Substitutions in a nanobody against a DUF86 domain-containing protein

Target, a DUF86 domain-containing protein from Planctomycetota: MNPEDQIRLRHMLDAAMEIQQYAQSSIRQDLNRDKKLVHSLVRLLEIIGKAASQTSKQLRDNVPSIPWPVLIGMRNRLIHAYFSINLDVVWSTSTEDIPPLIEELSKLFNKHYENNQ

Starting nanobody, numbered sequentially along the chain: EVQLVESGGGLVQPGGSLRLSCTASGMGFNIINMGWYRQAPGNQRELAATITSLGFAKYADSVKGRFTISRDKNTVYLQMNSLKPEDTAVYYCHLRAIDPRGIEYEYWGQGTQVTVSS

Modelled complex:
Amino acid sequence: MNPEDQIRLRHMLDAAMEIQQYAQSSIRQDLNRDKKLVHSLVRLLEIIGKAASQTSKQLRDNVPSIPWPVLIGMRNRLIHAYFSINLDVVWSTSTEDIPPLIEELSKLFNKHYENNQ
Amino acid sequence: EVQLVESGGGLVQPGGSLRLSCTASGMGFNIINMGWYRQAPGNQRELAATITSLGFAKYADSVKGRFTISRDKNTVYLQMNSLKPEDTAVYYCHLRAIDPRGIEYEYWGQGTQVTVSS
Repeated sequence: MNPEDQIRLRHMLDAAMEIQQYAQSSIRQDLNRDKKLVHSLVRLLEIIGKAASQTSKQLRDNVPSIPWPVLIGMRNRLIHAYFSINLDVVWSTSTEDIPPLIEELSKLFNKHYENNQ
Repeated sequence: EVQLVESGGGLVQPGGSLRLSCTASGMGFNIINMGWYRQAPGNQRELAATITSLGFAKYADSVKGRFTISRDKNTVYLQMNSLKPEDTAVYYCHLRAIDPRGIEYEYWGQGTQVTVSS
């Protein structure tokens, strides 16, 4: 795994872990009234999408368990409906998709180190 | 009213393939995930596969590598390859949804029979 891909994967993992931290202390109703929380989750999700777009095609082809095209299109999923934020998508992505993303990203780092040992 | 319309079941020989589909309509809520459960005679209903809205799939160990779940908006598919007699069951489409109050709902299809003869 080349160093540039490692940097992008690190950015994705760090952002995903931060989302998980926020989501664990929240309920769906919080998004209806806590704009700071919503904006924080949206920004972190967009960071994941941008980092995913900067990964090499070789990495993406070798890790089909990660839905790269959907991650790369994250911004369009969250904020494109007439500049409104889809709170249901923000919540479901943060709570249902981020944990398996963390798992897959963690496997990539563990696999990399195991191959060196 | 929420409706789940399943299709694609049937009779197939061992080693064969089937593709199940299920379309959800009448949804007023965000779908969290969709999936397939199966129930053989005399057994409890068990998970076969689920998929999140972003496409993260989870499989029962017994079908891993042979079944592939996919989703296109409100439609979920299950591609079943290398079918075995042990896969004989009624397959139920399942979805989970959540409303803005945080209340979760789940819906089940009527079931479609899959029979792997011999």

All structures and binding effects here are calculated, and only experiments could confirm them.

1. How does I32Y+F56W affect the starting nanobody? Prediction: The mutant ranks far lower. In the parent, CDR1's I32 lies against target E96, and CDR2's F56 against target P67, D97, P100 and L101. Larger rings may crowd these sites, but the mutant has no reliable modelled placement, so either substitution could be responsible.

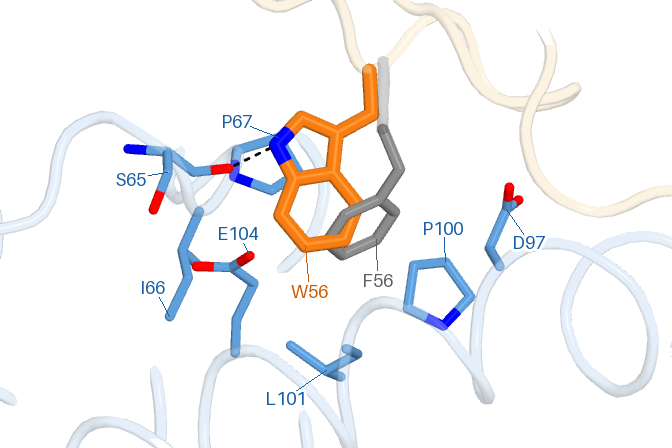
F56W beside target P67, D97, P100 and L101, with the old side chain gray, the new one orange and target residues blue. Here and below, any dashes link polar atoms that lie close in one sampled model; some don't hold up in repeat predictions, and the text doesn't count them.

2. What follows from L54S+D99N? Prediction: The calculation strongly disfavors it. Nanobody L54 packs against target V70, R77, T93 and D97. Serine hydrogen-bonds to R77 and D97 but leaves V70 and T93, suggesting that polar bonds cannot replace this packing. CDR3 residue 99 stays peripheral.

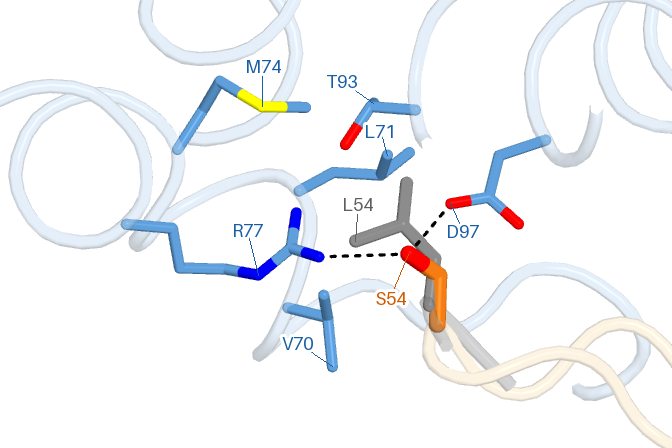
L54S among target V70, R77, T93 and D97.

3. Where does L54M+F56L rank? Prediction: It falls below the parent. Methionine reaches target P67, L71 and M74 but leaves T93, while leucine keeps the phenylalanine's partners. Elsewhere, hydrogen bonds to target S92 and N32 disappear, and nanobody E104 approaches the like-charged target E96. These costs may outweigh the wider packing.

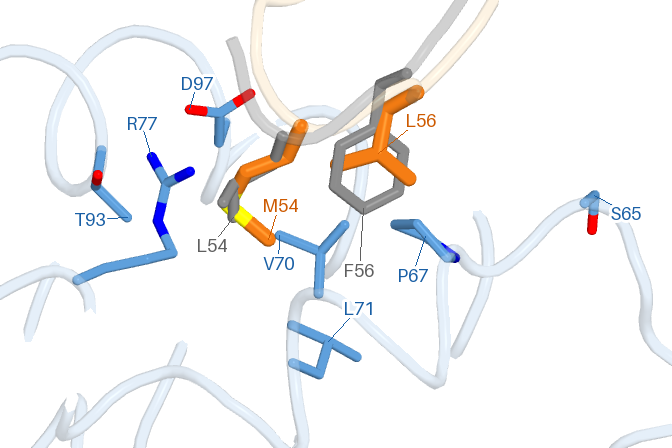
L54M+F56L with target P67, V70, L71, T93 and D97.

4. What does S53R do in CDR2? Prediction: It is expected to strengthen binding, and this mutant becomes the parent. Serine's hydrogen bond to target D97 gives way to arginine packing on target V89, while nanobody L54 loses touch with target R77. Arginine might suit the acidic surroundings, but no new salt bridge appears, and the contacts leave the gain largely unexplained.

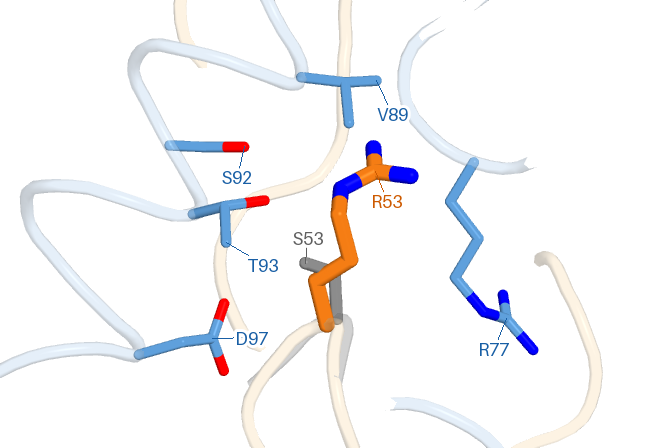
S53R near target R77, V89, T93 and D97.

5. How does N33V+R53I compare with the parent? Prediction: It ranks much lower. Nanobody N33 hydrogen-bonds to target E96, whereas valine can only rest against it. Isoleucine at 53 gives up target V89 and merely grazes R77, T93 and D97. Two hydrocarbon side chains may suit this polar surface poorly, though their effects cannot be separated.

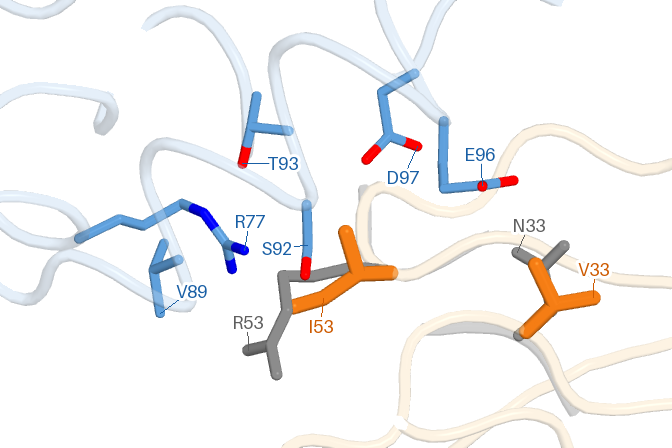
N33V+R53I with target R77, V89, E96 and D97.

6. What is the effect of R53Y+L54K? Prediction: The pair is heavily disfavored. The parent's R53 and L54 cover target V89, V70, T93 and D97, but no dependable arrangement emerges for the mutant. Putting lysine's charge against the nonpolar V70 is one possible cost.

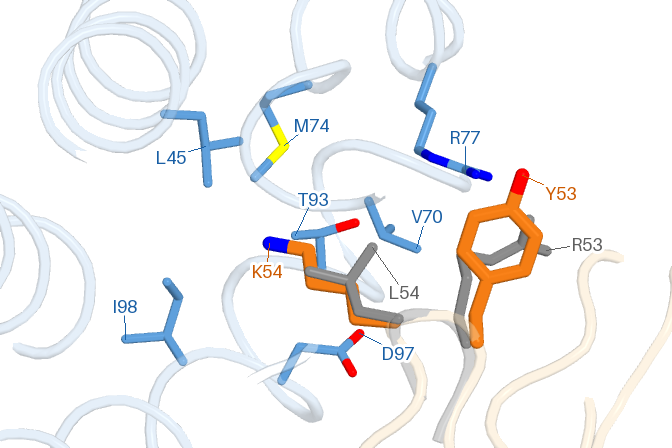
R53Y+L54K laid onto the parent's pose, near target V70, M74, R77, T93 and D97.

7. How does N30G+D99Y fare? Prediction: Modelled binding weakens. Nanobody N30 rests on target D88, and glycine, lacking a side chain, offers no lasting contact in exchange. Tyrosine at 99 only brushes D88, as the aspartate did, so its ring seems to add bulk without useful packing.

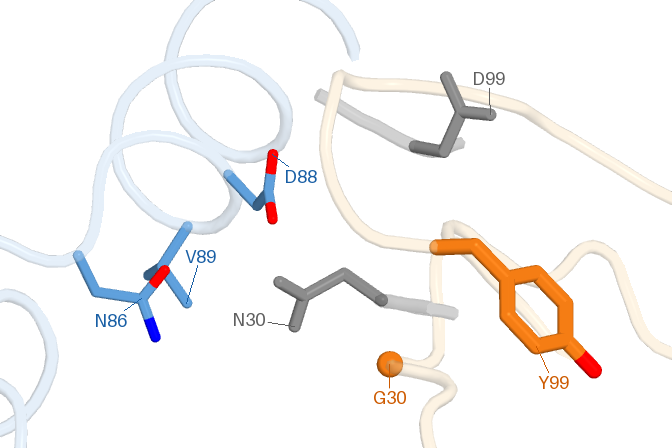
N30G+D99Y near target N86, D88 and V89.

8. What happens with N30V+G102S? Prediction: The calculation favors this mutant, which is carried forward. Residue 30 moves from target D88 to V89, a natural nonpolar partner for valine, while nanobody R53 withdraws from V89. In CDR3, G102 hardly reaches target R28, but serine hydrogen-bonds to both R28 and D88. Nanobody I98 also settles against D88. Either substitution, or both, could supply the gain.

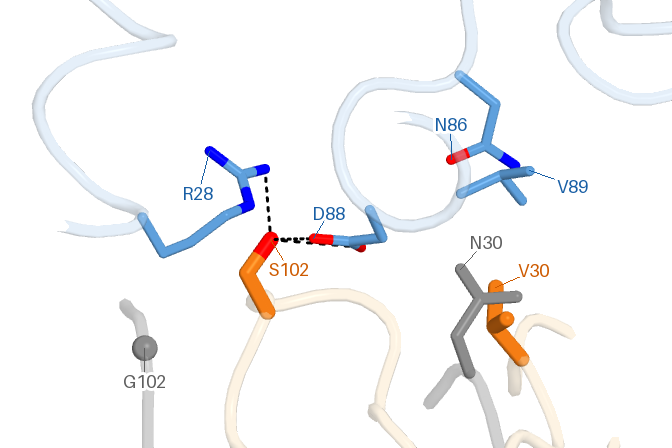
N30V+G102S with target R28, N86, D88 and V89.

9. How does the complex respond to L54V+R96F? Prediction: A large destabilization is computed. Valine keeps target V70 and the backbone hydrogen bond to D97, trading T93 for P67. Phenylalanine removes the salt bridge between CDR3's R96 and target E96 and finds no steady partner. The missing charge pair is a plausible cause, though it is not tested alone.

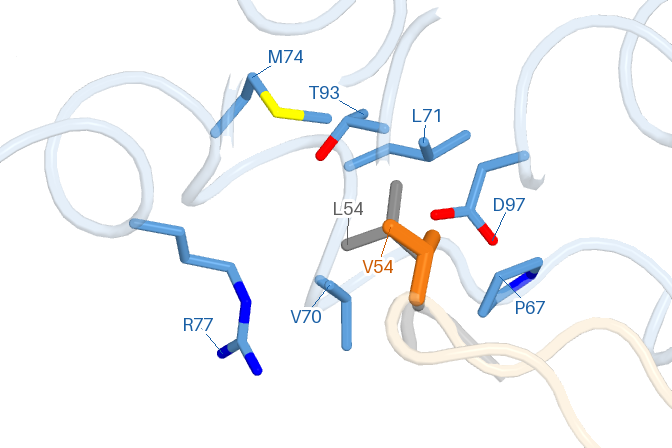
L54V among target P67, V70, T93 and D97.

10. Where does G55Y+S102R stand? Prediction: It ranks well below the parent. Tyrosine adds packing on target V70, where CDR2's glycine had only skimmed P67 and D97. Arginine replaces serine's hydrogen bonds with a salt bridge to target D88, but also nears the positive target R28. That repulsion, or strain from replacing a flexible glycine, may outweigh the added contacts.

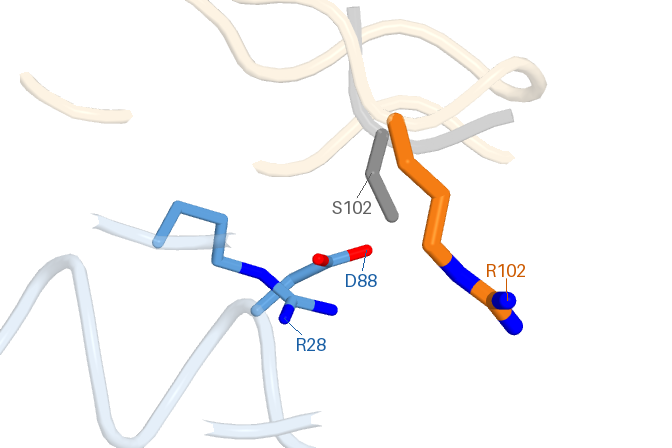
S102R beside target R28 and D88.

11. What does N33H+T52I do? Prediction: It is strongly disfavored. The parent's N33 and T52 hydrogen-bond to target E96 and D97, respectively. Isoleucine has no hydroxyl to offer D97, and histidine is bulkier than asparagine. These are only possible causes, since the mutant's position on the target is uncertain.

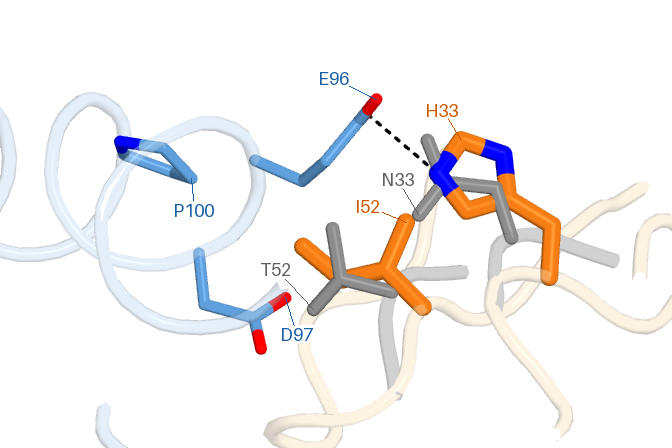
N33H+T52I near target E96, D97 and P100.

12. How does T52I+L54K compare? Prediction: This mutant ranks far lower and yields no trustworthy model of the complex. It removes the hydroxyl that bonds to target D97 and puts a charge where leucine met target V70. Both substitutions have appeared in other disfavored pairs, but neither is isolated.

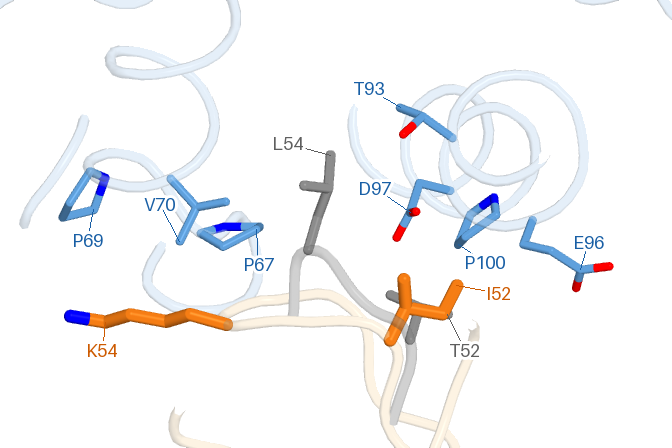
T52I+L54K laid onto the parent's pose, near target V70, T93, E96 and D97.

13. What comes of L54E+I98L? Prediction: The calculation disfavors it by a wide margin. In the parent, L54 lies against target V70, T93 and D97, and I98 against target D88. Glutamate could repel D97, while leucine is a milder change of shape. Without a reliable placement, this explanation remains tentative.

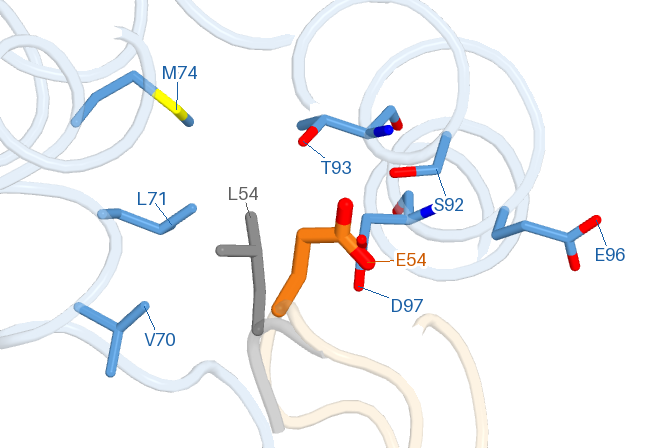
L54E laid onto the parent's pose, near target V70, T93, E96 and D97.

14. What is the effect of N33S+D99N? Prediction: The pair is expected to stabilize the complex and becomes the new parent. Serine gives up asparagine's hydrogen bond to target E96, and nanobody I32 now packs there. Residue 99 still only skims target D88, although removing its negative charge may ease repulsion. The contacts do not settle the cause, but they show that the bond from 33 is dispensable here.

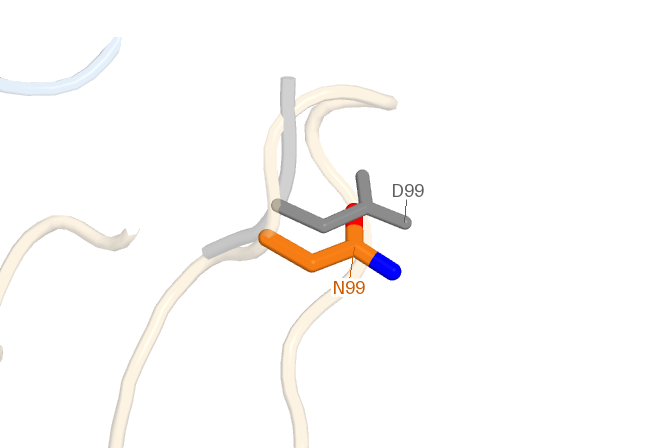
D99N, with no target residue close enough to be drawn.

15. How does I98D+S102H fare? Prediction: Computed binding is much weaker. Histidine preserves serine's hydrogen bonds to target R28 and D88 and adds packing on R28. Aspartate at 98, however, replaces isoleucine's packing on D88 with a meeting of negative charges, which seems the likelier problem.

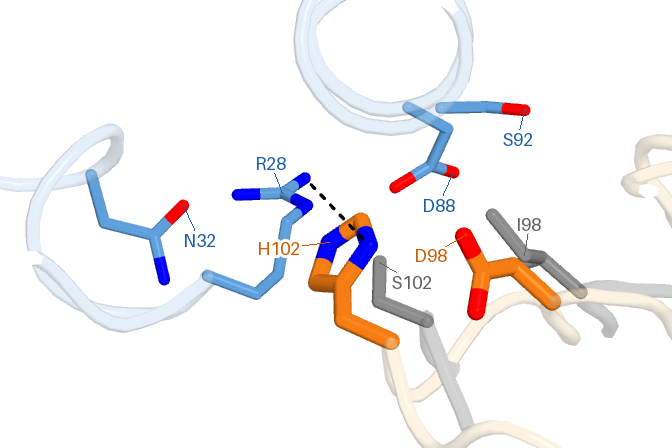
I98D+S102H with target R28, N32, D88 and S92.

16. What follows from R53S+F56I? Prediction: The mutant drops far down the ranking. Arginine at 53 scarcely meets the target, whereas the restored serine hydrogen-bonds to target R77 and D97. Isoleucine at 56 retains target P67, P100 and L101 but loses the ring's reach to D97 and E104. Reduced coverage may matter, as may reversing the favored S53R.

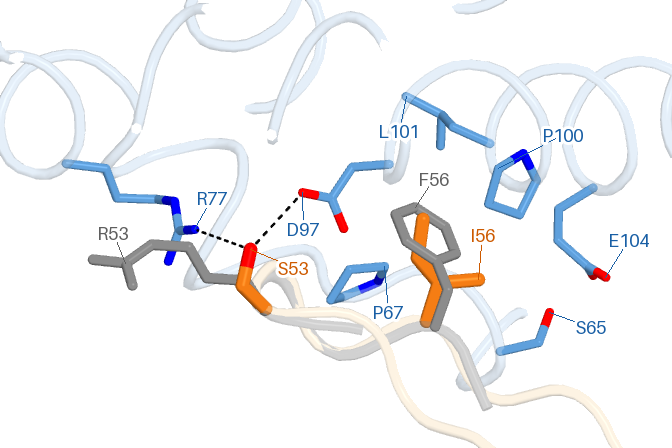
R53S+F56I with target P67, R77, D97, P100, L101 and E104.

17. Where does T52S+R96F rank? Prediction: It sits far below the parent, with no convincing bound arrangement. Serine keeps a hydroxyl that could in principle bond to target D97 as threonine does, but phenylalanine cannot form arginine's salt bridge with target E96. Suspicion therefore falls again on R96F, without proof.

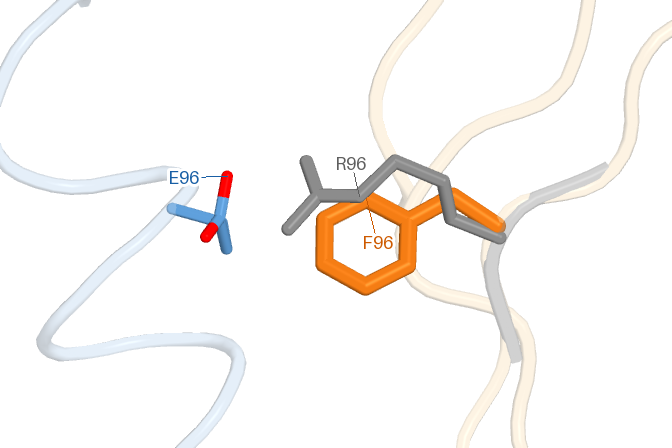
R96F laid onto the parent's pose, beside target E96.

18. What does N99F do? Prediction: It is calculated to destabilize the complex greatly. Asparagine lightly touches target D88, while phenylalanine makes no lasting contact. Nearby, nanobody S102 loses its hydrogen bond to D88 and gains packing on target R28. The ring may therefore act indirectly, by disturbing CDR3.

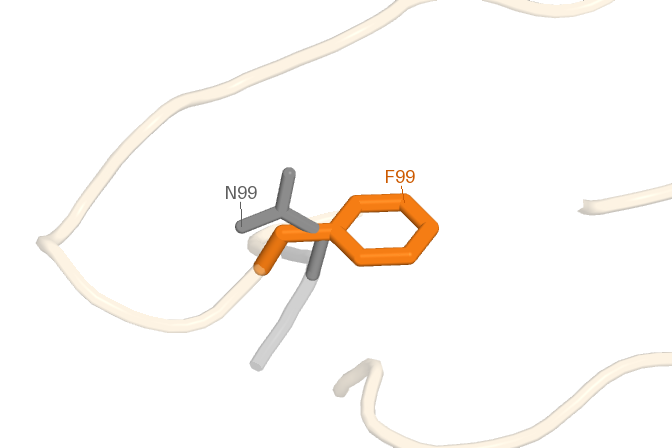
N99F, with no target residue near enough to be shown.

The best design overall is mutant 14, which carries N30V+N33S+S53R+D99N+G102S. It ranks far above the starting nanobody, and its interface is modelled with confidence.

Final nanobody: EVQLVESGGGLVQPGGSLRLSCTASGMGFVIISMGWYRQAPGNQRELAATITRLGFAKYADSVKGRFTISRDKNTVYLQMNSLKPEDTAVYYCHLRAINPRSIEYEYWGQGTQVTVSS

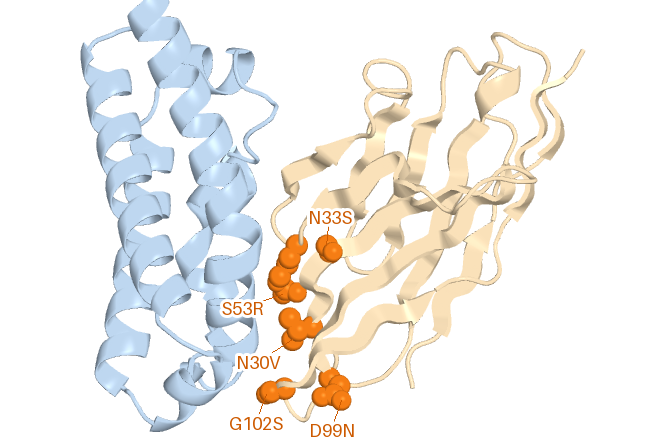
The whole final complex, with the target pale blue, the nanobody pale orange and side chains that differ from the start as orange spheres.

The predictions favor a binder that combines nonpolar packing with well-placed polar groups on this largely helical, acidic site. In CDR2, they favor a hydroxyl at 52 for target D97, leucine at 54 against target V70 with its backbone bonded to D97, and phenylalanine at 56 across target P67, D97, P100, L101 and E104. Arginine is preferred at 53 despite little direct contact.

In CDR1, the favored design places nonpolar V30 and I32 against target V89 and E96, with a small serine at 33. In CDR3, it has a positive R96 paired with target E96, isoleucine at 98 against target D88, neutral asparagine at 99, and serine at 102 bridging target R28 and D88.

The calculations argue against aromatic rings at 99, polar or charged replacements at 54, removal of the charge at 96, and like charges beside target R28 or D88. Most of these preferences come from paired substitutions, so the contribution of each position remains an inference.